The target is a surface antigen domain-containing protein from Streptomyces.

Target sequence: MTAGALAVLSVLLSVPSAEATGSAARQGNRITVYGSGLHVDSVTTARTPHRIHAQALLTLREKNGKRKRNLRGWTSADTNGDTDHTSWSINENFPNGSRLCTEWKDLSGQILPGMACMIIHR

Starting antibody Fv, numbered sequentially along each chain: VH: EVQLVESGAEVKKPGSSVKVSCKASGGNFRFHYFSWVRQAPGQGLEWMGRIHSFFGQIRYAQKFQGRVTITADESTSTAYMELSSLRSEDTAVYYCARTRDEQSNSAMGYWGQGTTVTVSS VL: QSALTQPASVSGSLGQSVTISCTGTSSDSGRLGHVSWYQQHPGKAPNLMIYDSTRASGVSNRFSGSKSGNTASLTISGLQAEDEADYYCSSLTLSYKVVFGGGTKLTVL

This is the structural model for those sequences.
């Protein structure tokens, strides 16, 4: 296994083997990517604190944060205690360095802070 | 292709229980809601409840609260619904259904073939 | 009982359009959230047609869905014989549960 960057993410792998499985969080929002290499099988997202009928959005973003496209549109979340959650099956290969991000909005449509992103690596 | 195959038809006596299985194939069992929906002869669709196969969150329709138990087993890719204290009005076709990959968590895009449960004395 | 109200039946002639309504209630368990539409032919499992305003994969663009306030509508244009079926709306309610409407039988004349 190995070596590559030991930045902060223990799930990042260097060449020749790479794994998409990993997790990142920002201001209560968490994205988790399941897959291997450049293949993404599924994405889950969770957010605290709970907001009534919150929705999550999955986007593909450029390095500068600009939205490239929506991978999955606004999706209603369910709730366990103080955590809202949802998931998506993806089953798609992404170019090395692709940035997948989740963001949330409340019932009124207000975008909630803490967009969380994962980078897909070889 | 995602397929949901339910267990076979059942004939039951009042007061007993039935447990219907729903084996999923052709896709990832994790990360989806599996719902159970029934339809009595000549009647409309009636949602009974659902489970999220990864998060484990369960919701039941109030009508069935206390009589229905919904579970999922990732190791066998199978969802289950058990309905207890059966009555004649529980005679129906019981469907399992799963959400689609590209949609909200309430839209049921894949359906089993239905399991006929007949409750008679 | 069904928390969502649909007309029991609607009819239209070949080539024409029909609209099927689905109305929720004012309660948290009956107010419309995300709405889906299902088609069911006799003896078959339901088939997802529309979720929110999006057609499910493989569904003809003759089918469209909309929502205004607490009423959702399914519109079928260019009616064809095979459109004759039962149609159900469903909603994810503010109580995080799914409810179905009572169903509408569409007859194509």
């Amino acid at each position: 296994m190995t070596a590559g960057a030991l930045a902060v993410l223990s799930v990042l792998l260097s060449v020749p083997s790479a794994e998409a499985t990993g997790s990142a969080a920002r201001q209560g929002n968490r994205i988790t990517v399941y897959g291997s290499g450049l293949h993404v099988d599924s994405v889950t997202t969770a957010r605290t604190p709970h907001r009534i009928h919150a929705q999550a959005l999955l986007t593909l973003r450029e390095k500068n944060g600009k939205r490239k496209r929506n991978l999955r549109g606004w999706t209603s979340a369910d709730t366990n205690g103080d955590t809202d959650h949802t998931s998506w099956s993806i089953n798609e290969n992404f170019p090395n360095g692709s940035r997948l991000c989740t963001e949330w909005k409340d019932l009124s449509g207000q975008i909630l802070p803490g967009m969380a992103c994962m980078i897909i690596h070889r | 292709e995602v397929q949901l195959v339910e267990s076979g038809a059942e004939v039951k006596k009042p007061g007993s229980s039935v447990k219907v299985s729903c084996k999923a194939s052709g896709g990832n069992f994790r990360f989806h809601y599996f719902s159970w929906v029934r339809q009595a002869p000549g009647q409309g669709l009636e949602w009974m409840g659902r489970i999220h196969s990864f998060f484990g969150q369960i919701r039941y329709a109030q009508k069935f609260q206390g009589r229905v138990t919904i579970t999922a087993d990732e190791s066998t890719s199978t969802a289950y619904m058990e309905l207890s204290s059966l009555r004649s009005e529980d005679t129906a076709v019981y469907y399992c259904a799963r959400t689609r990959d590209e949609q909200s968590n309430s839209a049921m895009g894949y359906w089993g073939q239905g399991t006929t449960v007949t409750v008679s004395s | 009982q069904s928390a969502l109200t649909q007309p029991a039946s609607v009819s239209g002639s070949l080539g024409q359009s029909v609209t099927i309504s689905c109305t929720g209630t004012s309660s948290d368990s009956g107010r419309l959230g995300h709405v889906s539409w299902y088609q069911q032919h006799p003896g078959k499992a339901p088939n997802l047609m529309i979720y929110d305003s999006t057609r499910a994969s493989g569904v003809s663009n003759r089918f469209s869905g909309s929502k205004s306030g607490n009423t959702a509508s399914l519109t079928i244009s260019g009616l064809q014989a095979e459109d004759e079926a039962d149609y159900y709306c469903s909603s994810l309610t503010l109580s995080y549960k799914v409810v179905f409407g009572g169903g509408t039988k569409l007859t194509v004349l």

Every structure and binding outcome here comes from prediction, not measurement.

The first variant has arginine in place of heavy-chain Ser104, and the predicted outcome for engagement of the target is a loss. Serine only grazes target Thr75, and arginine does little more, brushing Thr75 and Ser76. Meanwhile heavy-chain Asn105 loses its hydrogen bond to the target's Ser76 backbone, suggesting that the long side chain unsettles its neighbour.

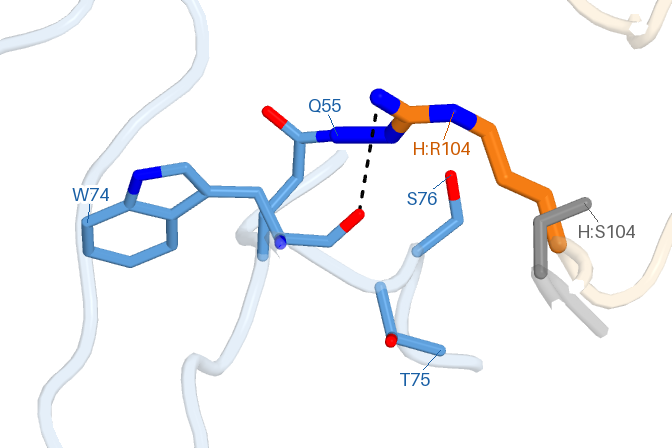
Arginine (orange) replaces heavy-chain Ser104 (gray) near target Gln55, Trp74, Thr75 and Ser76 (blue). The close-ups each come from a single predicted structure, whose polar contacts are dashed; the discussion ignores those that don't recur across predictions.

Benchmarked against the starting design, a variant with histidine in place of heavy-chain Tyr33 and threonine in place of heavy-chain Asp101 ranks far lower for predicted binding. Tyr33 packs against and hydrogen-bonds to target Asp78, while Asp101 rests on target Ser89. The shorter histidine may not reach Asp78, but the variant cannot be placed reliably enough to tell.

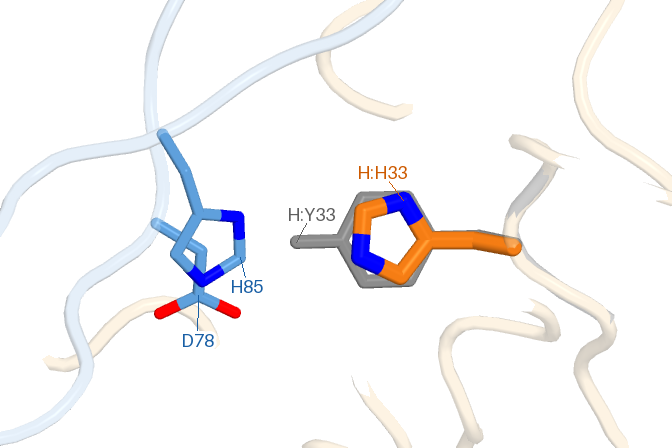
Histidine replaces heavy-chain Tyr33, overlaid on the earlier pose beside target Asp78 and His85.

If the binder takes asparagine in place of heavy-chain Phe31 and lysine in place of heavy-chain Phe55, its complex is expected to form far less readily. Phe31 covers target Tyr34, Ser42, Thr44 and Ser87, and Phe55 covers target Thr44, His85 and Thr86. No dependable pose emerges, but polar side chains are plausibly poor substitutes for rings lying across these strands.

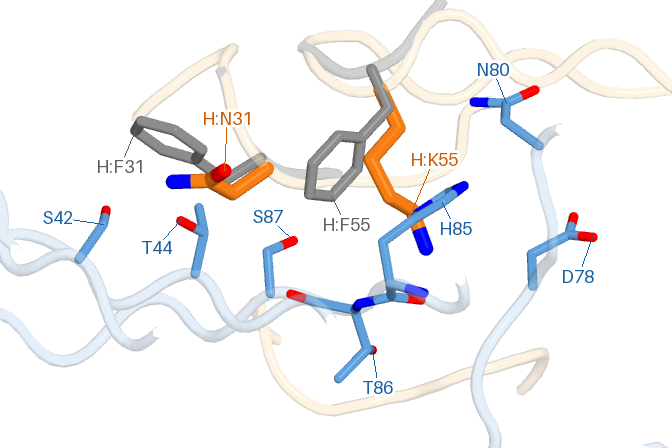
Asparagine and lysine replace heavy-chain Phe31 and Phe55, overlaid on the earlier pose near target Thr44, His85 and Ser87.

With tyrosine in place of heavy-chain Asp101 and asparagine in place of light-chain Tyr96, predicted binding is far weaker than for the starting design. Asp101 touches target Ser89, while Tyr96 spans target His53 and Asp78 and hydrogen-bonds to the His53 backbone. Asparagine may be too small to bridge these residues, though the new contacts are uncertain.

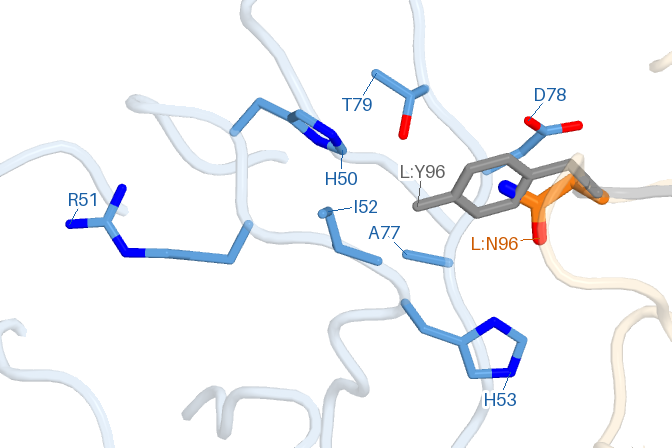
Asparagine replaces light-chain Tyr96, overlaid on the earlier pose near target His53 and Asp78.

Introducing histidine in place of heavy-chain Gln57 and serine in place of heavy-chain Asn105 leaves computed affinity about unchanged. Position 57 trades contact with target Asn80 for a hydrogen bond to His85, while position 105 gives up its bond to target Ser76. The light chain gains bonds to target His53 and Gln55, but heavy-chain Phe55 loses some packing, so the changes appear to cancel.

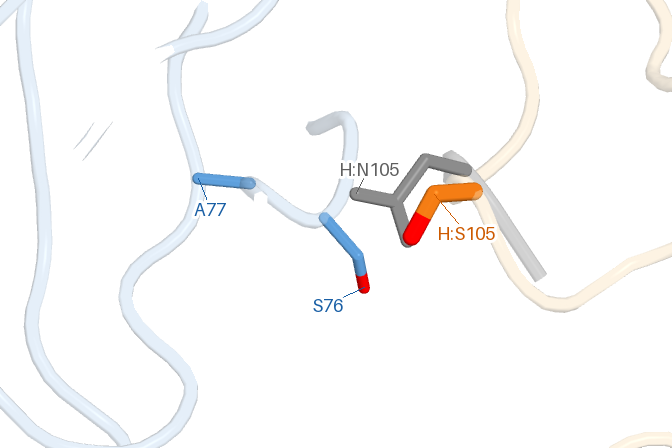
Serine replaces heavy-chain Asn105 near target Ser76 and Ala77, with the earlier binder overlaid on the new pose.

The predicted outcome of serine in place of heavy-chain Asp101 and histidine in place of heavy-chain Asn105 is essentially no change. Serine still meets target Ser89, and histidine spreads over target Ser76, Ala77 and Asp78. The broader packing may offset the loss of hydrogen bonds from Asn105 to Ser76 and from heavy-chain Tyr33 to Asp78. The starting design remains the best so far.

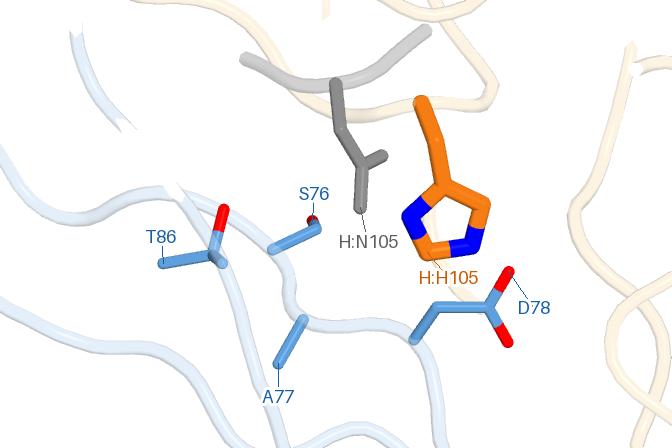
Histidine replaces heavy-chain Asn105 beside target Ser76, Ala77 and Asp78.

Against that design, a variant with isoleucine in place of light-chain Leu92 ranks higher for predicted binding. Leucine merely skims target His53 and Ser76, whereas isoleucine settles against His53. Branching nearer the backbone seems to put nonpolar surface where the histidine can meet it. This mutation is carried forward.

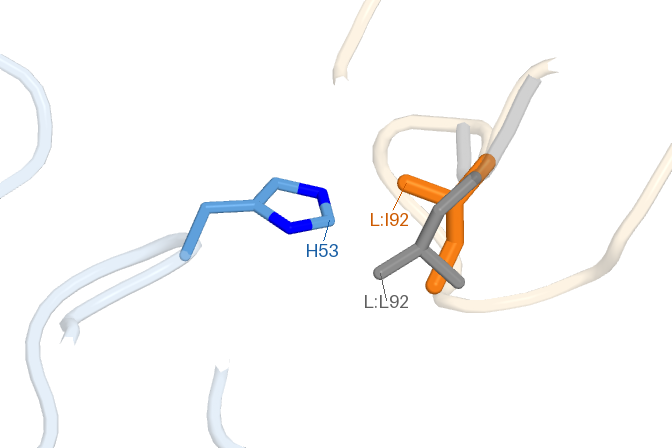
Isoleucine replaces light-chain Leu92 beside target His53, with the earlier binder overlaid on the new pose.

If the binder then receives isoleucine in place of heavy-chain Phe55 and serine in place of light-chain His34, the complex is predicted to form far less readily. Phe55 here contacts target Val11, Leu12, Thr44, His85 and Thr86, and His34 hydrogen-bonds to target Ser76. Both smaller replacements may leave gaps, although the pose is too uncertain to confirm it.

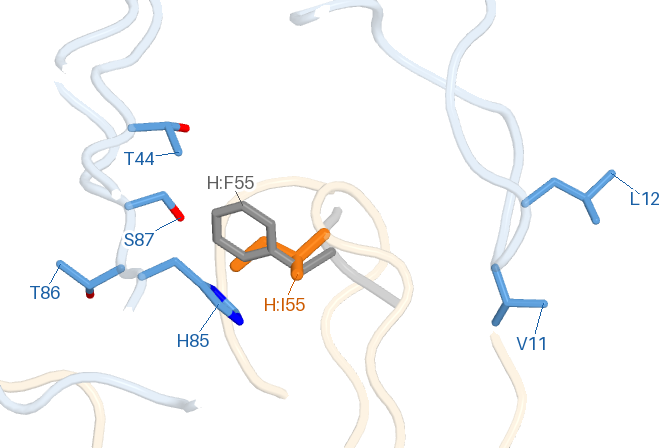
Isoleucine replaces heavy-chain Phe55 near target Val11, Leu12, Thr44 and His85.

With leucine in place of light-chain Gly33 and tyrosine in place of light-chain His34, modelled binding is stronger than for the best design so far. Glycine makes no lasting contact, but leucine reaches target His53. Tyrosine exchanges histidine's hydrogen bond to target Ser76 for one to the His53 backbone, and lies against His53, Gln55 and Ser76. Fuller enclosure of His53 probably helps, and both mutations are kept.

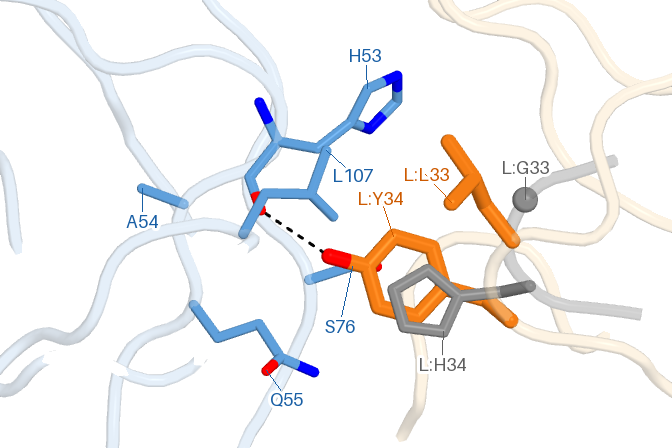
Leucine and tyrosine replace light-chain Gly33 and His34 near target His53, Gln55 and Ser76.

Introducing leucine in place of heavy-chain Asn105 and threonine in place of light-chain Tyr96 decreases predicted affinity. Leucine still touches target Ser76, but its side chain cannot hydrogen-bond. Threonine bonds to target Asp78, yet surrenders tyrosine's packing across His50, His53, Asp78 and Thr79 and its bond to the His53 backbone. The new polar contact apparently cannot repay these losses.

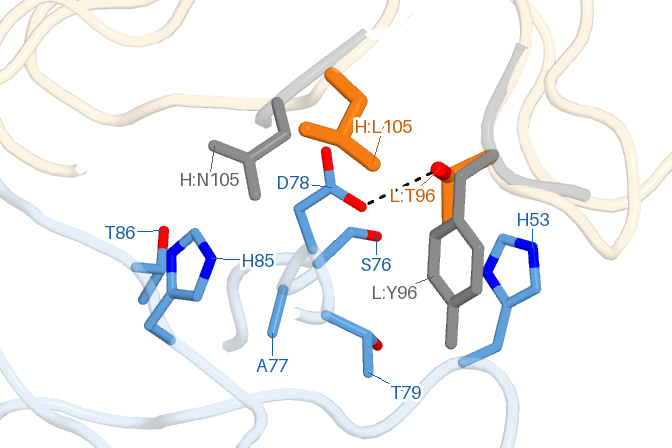
Leucine and threonine replace heavy-chain Asn105 and light-chain Tyr96 near target His53, Ser76 and Asp78.

The computed outcome of phenylalanine in place of heavy-chain Tyr33 and leucine in place of light-chain Tyr96 is a large loss of engagement. Phenylalanine stays against target Asp78 but lacks the hydroxyl that bonds to it. Leucine retains target Asp78 and Thr79 while releasing His50 and His53. Nonpolar bulk alone seems insufficient around this charged residue.

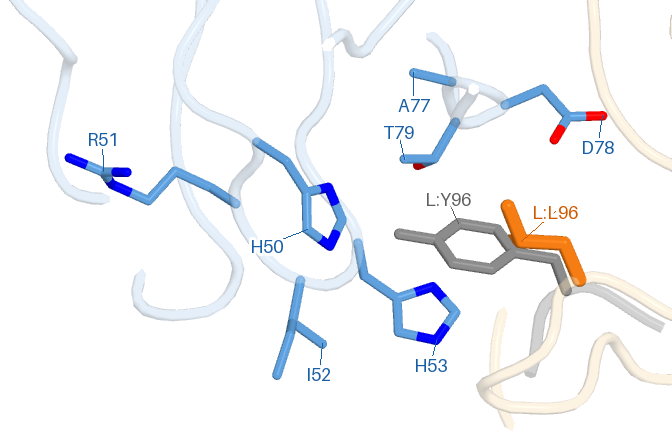
Leucine replaces light-chain Tyr96 near target His50, His53, Asp78 and Thr79.

Benchmarked against the best design so far, a variant with isoleucine in place of heavy-chain Gln57 and histidine in place of light-chain Tyr34 ranks higher for predicted binding. Glutamine by now makes only glancing contacts, whereas isoleucine fits against target Asp78 and Asn80. The restored histidine keeps target Gln55 and Ser76 but lets go of His53, and heavy-chain Gln103 gains contact with target Thr75. The new packing may outweigh what tyrosine supplies, and both mutations go forward.

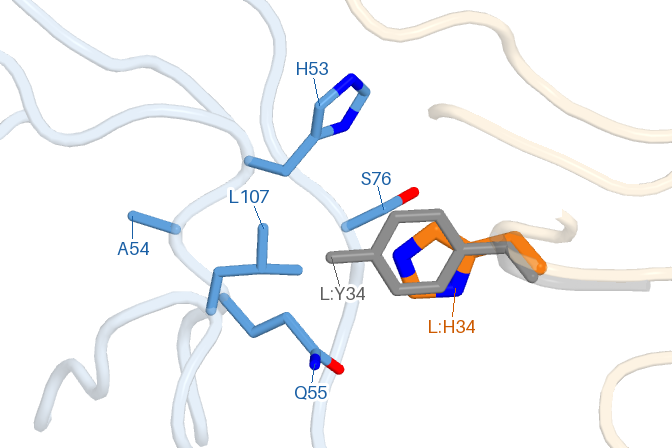
Histidine replaces light-chain Tyr34 near target His53, Gln55 and Ser76.

If the binder carries glycine in place of heavy-chain Ser104 and threonine in place of light-chain Leu94, its complex is expected to form far less readily. In the best design so far, Ser104 hydrogen-bonds to target Thr86 and Ser87. Glycine loses those bonds, and heavy-chain residues 101 to 103 also shed contacts, suggesting a loosened loop. Threonine meets target Ile52 and His53, but position 94 loses its backbone hydrogen bond to His53.

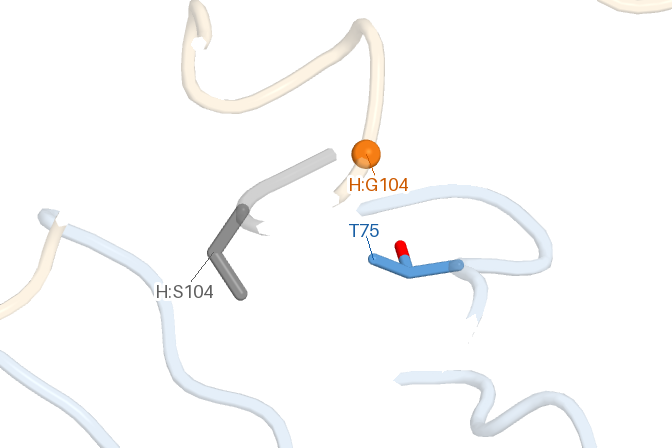
Glycine replaces heavy-chain Ser104 near target Thr75, with the earlier binder overlaid on the new pose.

With histidine in place of both heavy-chain Asp101 and Gln103, predicted binding is weaker than for the best design so far. Position 101 still touches target Ser89 but loses their backbone-to-backbone hydrogen bond, and position 103 eases off target Thr75. Heavy-chain Ser104 also loses bonds to target Thr86 and the Ser87 backbone, as though the rings shift the loop away from that strand.

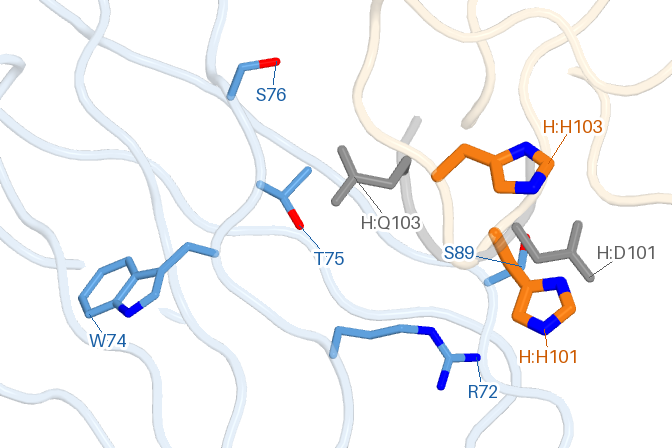
Histidines replace heavy-chain Asp101 and Gln103 near target Arg72, Thr75 and Ser89.

Introducing leucine in place of both heavy-chain Asp101 and Asn105 sharply decreases computed affinity. Position 101 parts from target Ser89, while position 105 packs along target Ser76, Ala77 and Asp78 without asparagine's hydrogen bonds. Heavy-chain Asn28 and Phe31 lose contacts too, so the mismatch with this polar surface appears to spread beyond one loop.

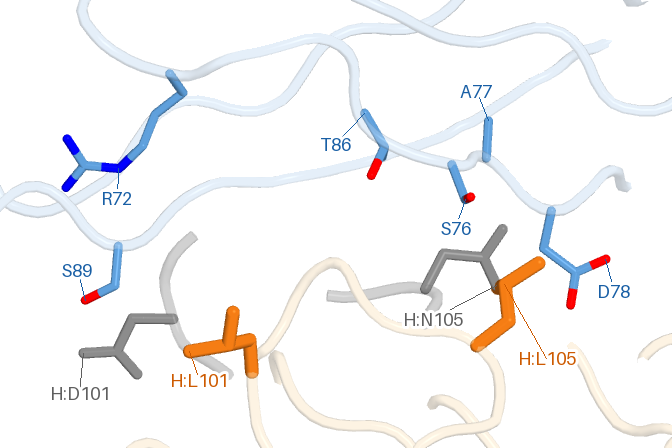
Leucines replace heavy-chain Asp101 and Asn105 near target Ser76, Ala77, Asp78 and Ser89.

The predicted outcome of asparagine in place of both heavy-chain Phe31 and Ile57 is a loss. Asn31 bonds to target Ser87 but abandons the ring's contacts with target Tyr34, Ser42 and Thr44. Asn57 swaps packing against target Asp78 and Asn80 for a hydrogen bond to Asp78, and heavy-chain Asn28 loses its bonds to target Asp41 and Ser42. Here surface coverage seems worth more than added polarity.

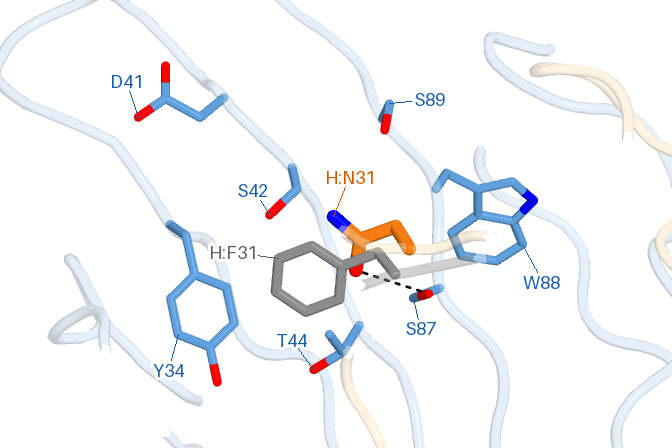
Asparagine replaces heavy-chain Phe31 near target Tyr34, Ser42, Thr44 and Ser87.

The best design overall has isoleucine in place of heavy-chain Gln57, leucine in place of light-chain Gly33 and isoleucine in place of light-chain Leu92. It ranks far above the start for predicted binding, with a confidently modelled interface.

Its sequence is: VH: EVQLVESGAEVKKPGSSVKVSCKASGGNFRFHYFSWVRQAPGQGLEWMGRIHSFFGIIRYAQKFQGRVTITADESTSTAYMELSSLRSEDTAVYYCARTRDEQSNSAMGYWGQGTTVTVSS VL: QSALTQPASVSGSLGQSVTISCTGTSSDSGRLLHVSWYQQHPGKAPNLMIYDSTRASGVSNRFSGSKSGNTASLTISGLQAEDEADYYCSSITLSYKVVFGGGTKLTVL

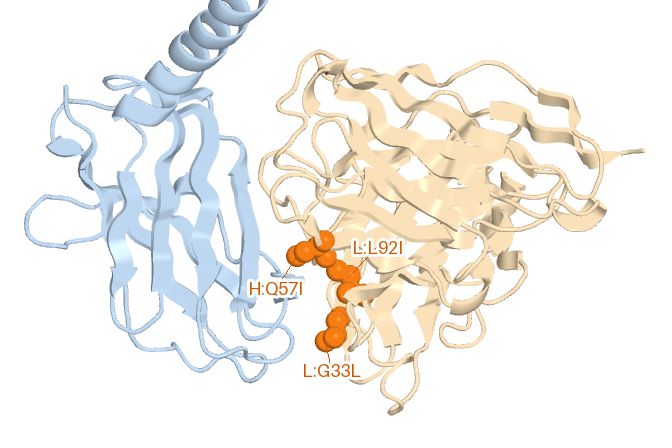
The whole complex shows the target in pale blue, the binder in pale orange and side chains that differ from the start as orange spheres.

Against this target, the predictions favor branched nonpolar side chains at light-chain positions 33 and 92 around target His53, and at heavy-chain position 57 against target Asp78 and Asn80. Only the gain at position 92 is isolated; the others come from paired mutations. They also favor keeping the rings of heavy-chain Phe31 and Phe55 over the strands around target Thr44, and light-chain Tyr96 between target His53 and Asp78. Asp78 itself takes a hydrogen bond from heavy-chain Tyr33 and salt bridges from heavy-chain Arg50 and Arg59, although neither arginine is varied.

Along target Ser76, Thr86, Ser87 and Ser89, the predicted preference is for compact polar residues: heavy-chain Asp101, Ser104 and Asn105, with some tolerance for serine at 101 and serine or histidine at 105. The changes to avoid are leucine at heavy-chain 101 or 105, arginine or glycine at 104, and loss of the phenylalanines and tyrosines that cover the target's surface.